# Redesigning a minibinder against a TetR/AcrR family regulator

The target was a TetR/AcrR family transcriptional regulator from Actinomycetes, possibly just one domain of it: MTTGQRRLRADAQVNHERVLEAAARAFAQEGADTSLKAIAKNAGVGIGTLYRRFPTREDLIEATYRRETERLAESAGELLGRLPPEDALRQWMEGFVGYVMTKNGMSEALPGILAAREGLRTHSRDLLCAAVDRLLRAAVAAGTVRDDVPAADVMMAAGGVALIASHESQRDLASRLLDLVMAGLRLTASLGPPPPRRPGTGSPPPSSS

The starting design was a 64-residue minibinder: SVDEIIKELFKLQDKLREILKRFDEAGNDDDEDARKMREKTKREFIRVNLRLIFLYVFKPALEQ

The predicted pose of the binder on its target:
Amino acid sequence: MTTGQRRLRADAQVNHERVLEAAARAFAQEGADTSLKAIAKNAGVGIGTLYRRFPTREDLIEATYRRETERLAESAGELLGRLPPEDALRQWMEGFVGYVMTKNGMSEALPGILAAREGLRTHSRDLLCAAVDRLLRAAVAAGTVRDDVPAADVMMAAGGVALIASHESQRDLASRLLDLVMAGLRLTASLGPPPPRRPGTGSPPPSSS
Amino acid sequence: SVDEIIKELFKLQDKLREILKRFDEAGNDDDEDARKMREKTKREFIRVNLRLIFLYVFKPALEQ
Repeated sequence: MTTGQRRLRADAQVNHERVLEAAARAFAQEGADTSLKAIAKNAGVGIGTLYRRFPTREDLIEATYRRETERLAESAGELLGRLPPEDALRQWMEGFVGYVMTKNGMSEALPGILAAREGLRTHSRDLLCAAVDRLLRAAVAAGTVRDDVPAADVMMAAGGVALIASHESQRDLASRLLDLVMAGLRLTASLGPPPPRRPGTGSPPPSSS
Repeated sequence: SVDEIIKELFKLQDKLREILKRFDEAGNDDDEDARKMREKTKREFIRVNLRLIFLYVFKPALEQ
């Protein structure tokens, strides 16, 4: 590969990331009516380049969803680098709720794409569960969070909060519900007087279902 | 079953999509009652779509 060919390939990779970043912003702001021409313009690429990379709107939506999921999963390590693990977990869940809210713009098309593309479903679940597992394990090791809750259960709890409080005007409700989830994960009570002791203190949580 | 719930949610998605299309075709932006109903319908459409996404991502755990 000549020097000029290497430069052109590197430029194509930068264009790919710019397109996906512009798409994510446009879908979050404008939803299903998002102009592909506007996305190409904001990314600094021609509409022909966008279509060659993403032949259908569904291809662009899938790529955008995949990138946003990867970024959310990657943020677990970034948060652990600058926060105590319990706080990193709590802040990651706040980011997860925000991530679900940005999907409102892609929400019309995603069910059909997920129905047709099992690899995308598995990829998304595995990445998000691995991120939560990493955060939970760090918090358990720090001695602040119980060690008997599967990462999938924490993900489903955060997902439930996002389903209930899916509108931007409900962000305060979402935050209060996430505080309750965290209170259930902590080794010490944070919601007034503790409940009466039960036989078998330290029982495992209910099985995931 | 989760599969049956998914089927019913796709039916509801189609119904809500058609209702929203009829609101857009009618052009009743100056009718406050119609605008409020469209906004309510749009919120329900989004909730249905998010429920479908949730069910697809967590179907294995939900069927344990």

The mostly helical site included the target's V100 to A115 stretch, R121 and R125, and a nonpolar patch around M155, M156 and L163. The binder's second helix supplied most contacts, with F10 and R17 contributing from the first.

Nothing was tested at the bench, so all structures and binding effects here are model predictions. Each variant was built on, and compared with, the best design so far, called the baseline.

## 1. R17H and L52V

With R17H and L52V, the design was expected to be a much weaker binder. R17 had formed a salt bridge with the target's E108, and L52 had rested against the target's P111. Histidine is shorter than arginine and usually neutral, while valine reaches less far than leucine. Either could have mattered, but the variant could not be placed reliably on the target.

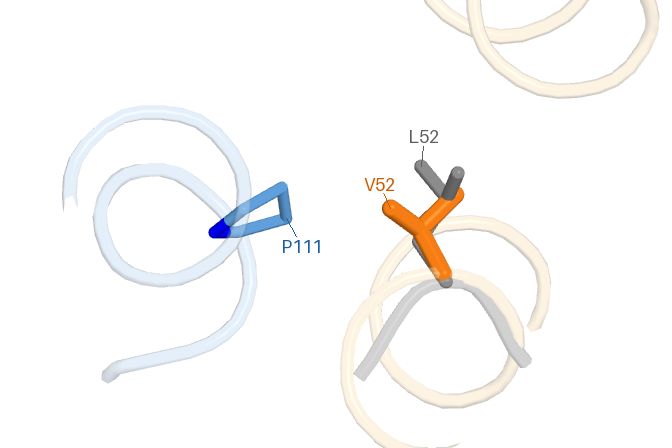
L52V near the target's P111, with the old side chain in gray, the new one in orange and target residues in blue. Here and below, any dashes link polar atoms that lie close in one sampled model; the text counts only contacts that most of the models share.

## 2. F54M and V57F

Combining F54M with V57F gave what was expected to be a weaker binder. F54 had covered the target's M156, G159 and L163, whereas methionine kept only L163. F57 reached the target's L128 and M155 and still touched R125, but valine's backbone hydrogen bond to R125 was gone. The binder's R17 also lost its salt bridge. The new ring apparently did not make up for these losses.

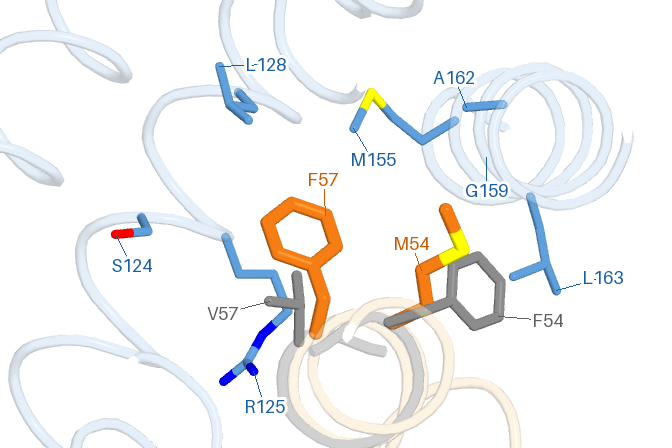
F54M and V57F with the target's R125, L128, M155, G159 and L163.

## 3. P60Y

P60Y alone was expected to make a far weaker binder. P60 had lain against the target's R125, and with tyrosine there was no dependable model of the complex. Proline is compact and restricts the backbone, so it may have shaped the end of the second helix to suit this site.

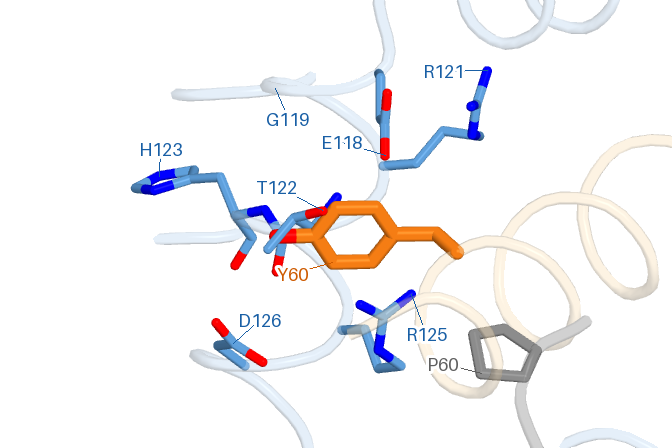
P60Y overlaid on the baseline's pose, near the target's R121, T122 and R125.

## 4. A61S

The A61S variant was expected to be a stronger binder and became the baseline. Alanine had only grazed the target's M156, while serine made fuller contact. No new hydrogen bond appeared, so the gain plausibly came from filling a little more space.

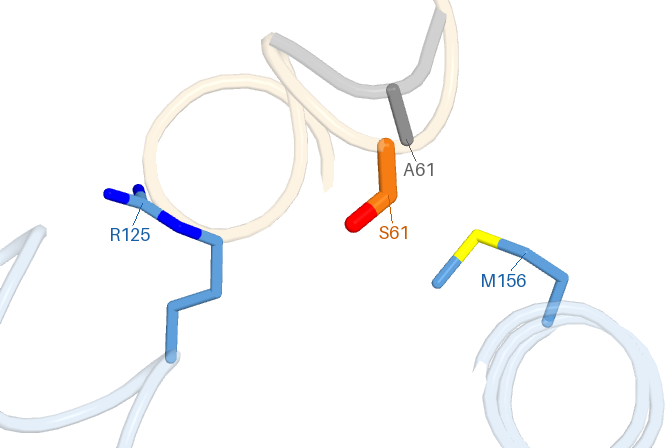
A61S beside the target's R125 and M156.

## 5. F45T and P60F

A much weaker binder was expected from F45T with P60F. F45 had leaned on the target's E108 and P60 on the target's R125, and no trustworthy binding arrangement emerged without them. The outcome resembled P60Y, though trading F45's broad ring for a small polar side chain may also have hurt.

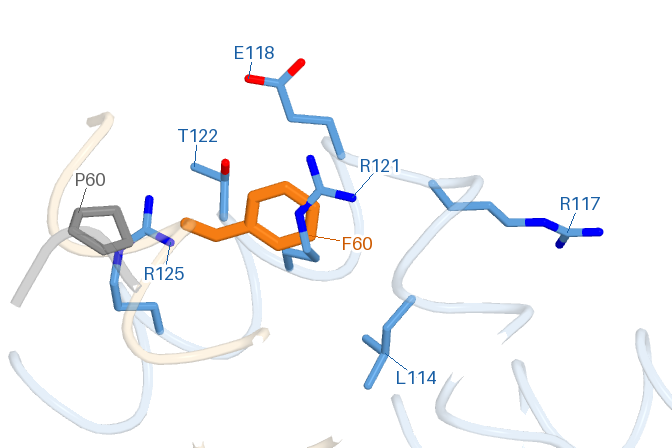
P60F superimposed on the baseline's pose, near the target's R121, T122 and R125.

## 6. P60D

P60D was expected to yield a weaker binder. Aspartate turned proline's contact with the target's R125 into a salt bridge, but the binder's V57 lost its backbone hydrogen bond to that arginine. This suggested that local geometry was worth more here than a complementary charge.

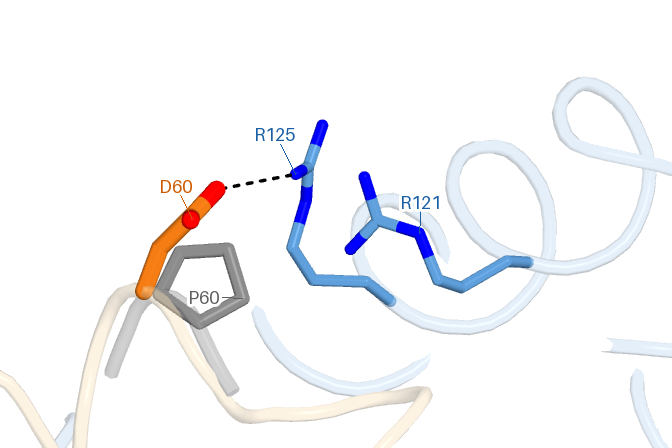
P60D with the target's R121 and R125.

## 7. R43T and I53Y

Together, R43T and I53Y were expected to produce a far weaker binder. R43 had just brushed the target's H167, and threonine made no lasting contact. I53 had nestled among the target's L110, P111 and L114, while tyrosine gave up P111 and extended to the target's Y65 and K103.

Elsewhere, the binder's F54 exchanged the target's M156 for V100, and V57 lost the target's L114 and S124. The binder's Q13 gained a hydrogen bond to the target's backbone at E108. The bulky ring may have shifted the helix, although the substitutions were not tested separately.

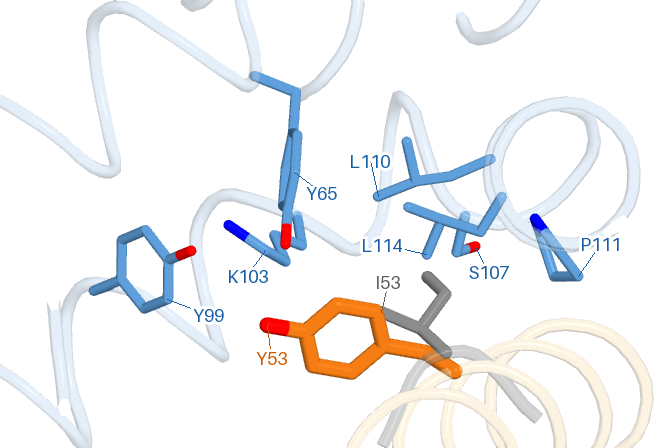
I53Y among the target's Y65, K103, L110, P111 and L114.

## 8. P60I and L62Y

The variant carrying P60I and L62Y was expected to be a much weaker binder. P60 and L62 had contacted the target's R125 and M156, respectively, and the variant's placement was too uncertain to assign new contacts. Losing proline again was a likely contributor, but tyrosine might also have fitted poorly at position 62.

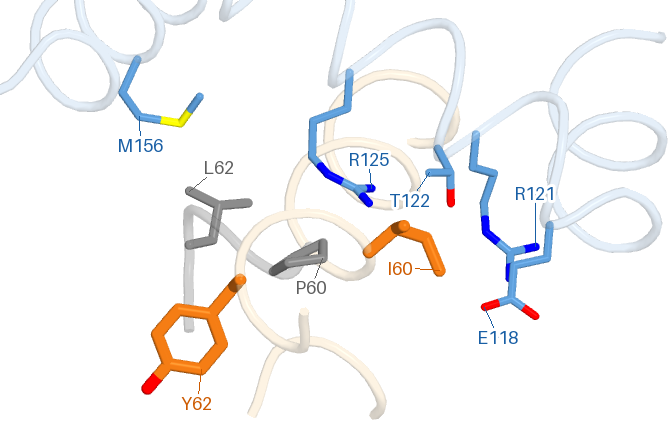
P60I and L62Y laid over the baseline's pose, near the target's R121, R125 and M156.

## 9. R43M and F58H

R43M plus F58H left a design expected to be a far weaker binder. R43 had been marginal, near the target's H167, whereas F58 had sat among the target's R125, L128, C129, M155 and M156. No reliable complex was predicted. A smaller, polar ring in this largely nonpolar pocket seemed the likelier cause.

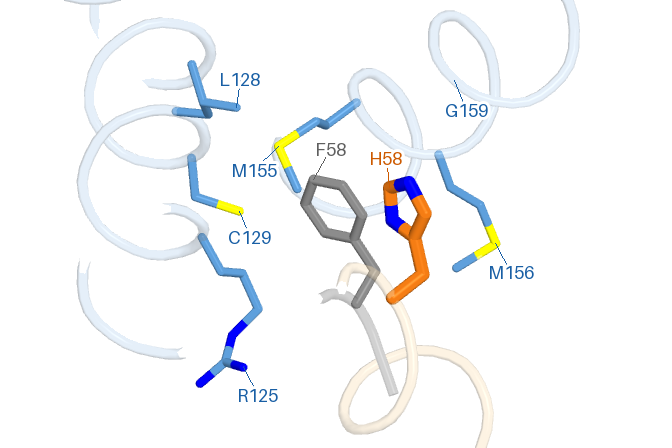
F58H with the target's R125, L128, C129, M155 and M156.

## 10. R51M and Y56L

R51M with Y56L was expected to give a stronger binder, and both were carried forward. Position 51 only skimmed the target's L163, before and after. Y56 had touched the target's L114, A115 and R121; leucine kept L114 and A115 but exchanged R121 for P111. The binder's F10 also gained the target's A115. Leucine may have suited this nonpolar surface better, though a contribution from R51M could not be excluded.

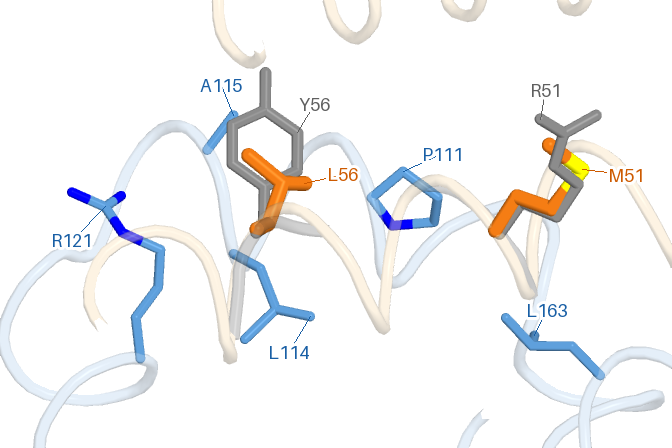
R51M and Y56L with the target's P111, L114, A115, R121 and L163.

## 11. R47D and S61I

Adding R47D and S61I made the next baseline, expected to be a stronger binder again. R47 had lightly touched the target's L163, S166 and Q170, and aspartate retained only a faint contact with S166. Isoleucine kept serine's contact with the target's M156 and added R125, although the binder's F58 lost the target's L128 and C129. As with A61S, filling more space at position 61 was a plausible explanation.

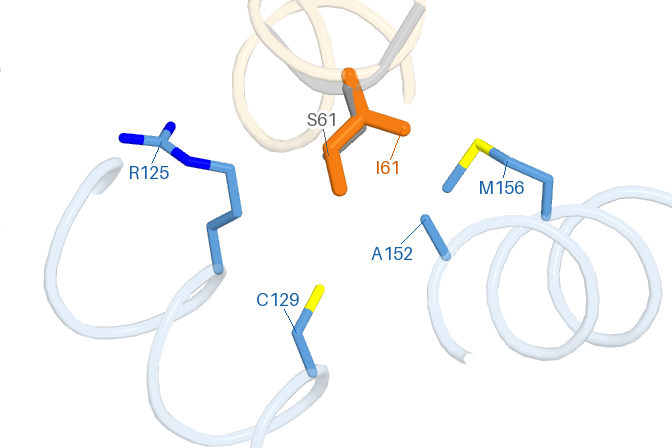
S61I near the target's R125, C129, A152 and M156.

## 12. L50Y

L50Y was expected to be neither a stronger nor a weaker binder, so leucine stayed. Tyrosine preserved contacts with the target's V100 and K103, added S107 and S166, and hydrogen-bonded to the target's backbone at M101 and N104. The binder's N49 lost the target's P111. That loss, or the cost of stripping water from polar groups, may have offset the additions.

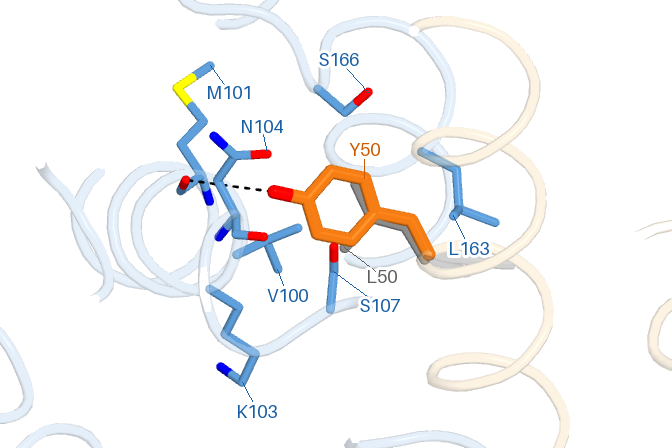
L50Y with the target's V100, M101, K103, N104, S107 and S166.

## 13. L50M and F54V

For L50M with F54V, the expectation was a weaker binder. Methionine kept the target's V100 but swapped K103 for S107. Valine held the target's L163 and lost M156 and G159, while the binder's I61 gained the target's A152. The pattern at position 54 echoed variant 2, suggesting that a flat ring suited the space over glycine, though neither variant isolated this position.

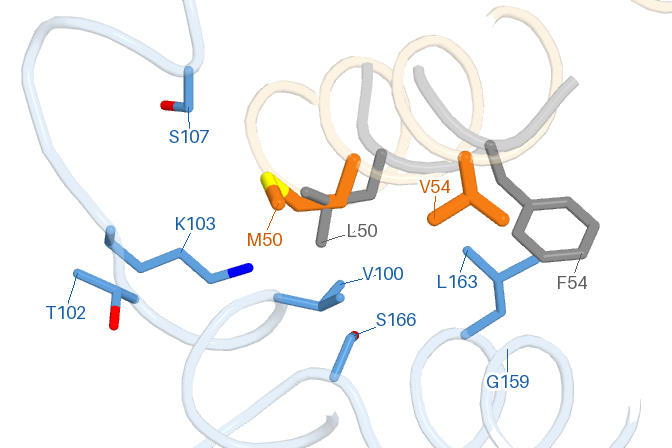
L50M and F54V with the target's V100, K103, S107, G159 and L163.

## 14. R17W

On its own, R17W was expected to result in a weaker binder. By this stage R17 made only glancing contact with the target's E108, and tryptophan lay more fully against it. The binder's F10 gained the target's G112, and N49 gained a hydrogen bond to the target's S107. These contacts did not explain the outcome, though losing a positive charge near glutamate might have.

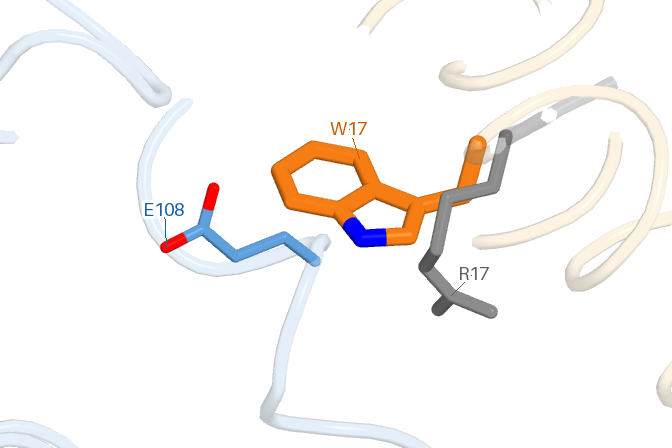
R17W beside the target's E108.

## 15. E39K and D47R

With E39K and D47R, the design was expected to be about as strong a binder as the baseline, which was retained. Position 39 had no persistent target contact either way, and arginine lost aspartate's faint touch on the target's S166. Restoring R47 with so little effect hinted that S61I drove the gain in variant 11, though E39K complicated the comparison.

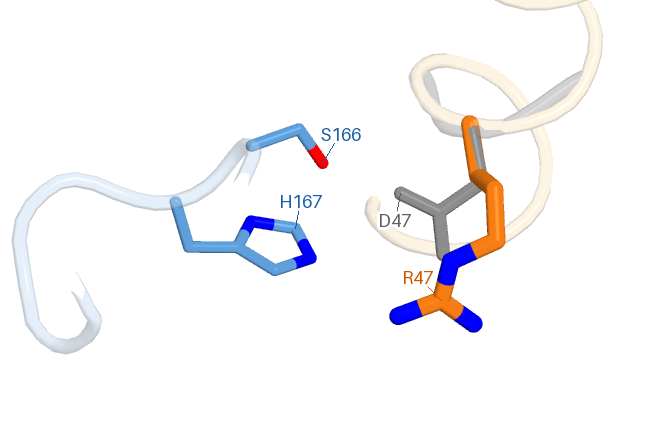
D47R near the target's S166 and H167.

## The final design

Variant 11 was the best overall, carrying R47D, R51M, Y56L and A61I relative to the start. It had a confidently modelled interface and was expected to be a much stronger binder than the starting design.

Its sequence was: SVDEIIKELFKLQDKLREILKRFDEAGNDDDEDARKMREKTKREFIDVNLMLIFLLVFKPILEQ

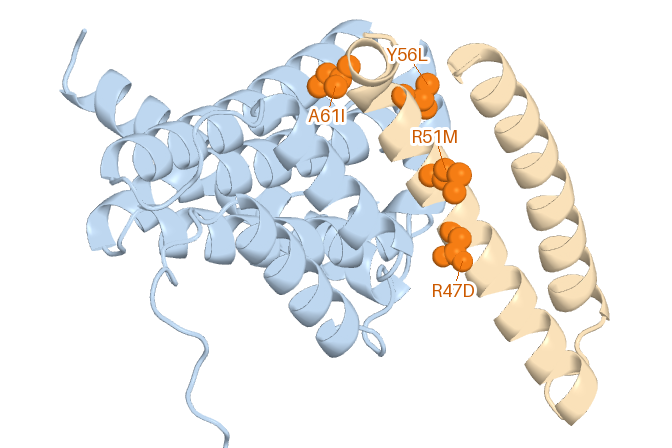
The final complex, with the target in pale blue, the binder in pale orange and side chains differing from the start as orange spheres.

## What this target wants from a binder

The predictions favored a largely nonpolar face on the binder's second helix. Aliphatic L52, I53 and L56, helped by F10, covered the target's surface around P111, L114 and A115. Phenylalanines at binder positions 54 and 58 occupied the patch around the target's M156, flanked by I61 and L62. Near the target's R125, the preferred arrangement was the binder's P60 with V57 and its backbone hydrogen bond. Arginine remained preferable at binder position 17, while position 50 accepted leucine or tyrosine and positions 39 and 47 appeared tolerant of either charge.

The predictions argued most clearly against replacing the binder's P60. With less certainty, since these substitutions came in pairs, they also disfavored smaller or more polar side chains at 45, 52, 54 and 58, and aromatic rings at 53, 57 and 62. Extra hydrogen bonds or salt bridges did not by themselves improve predicted binding.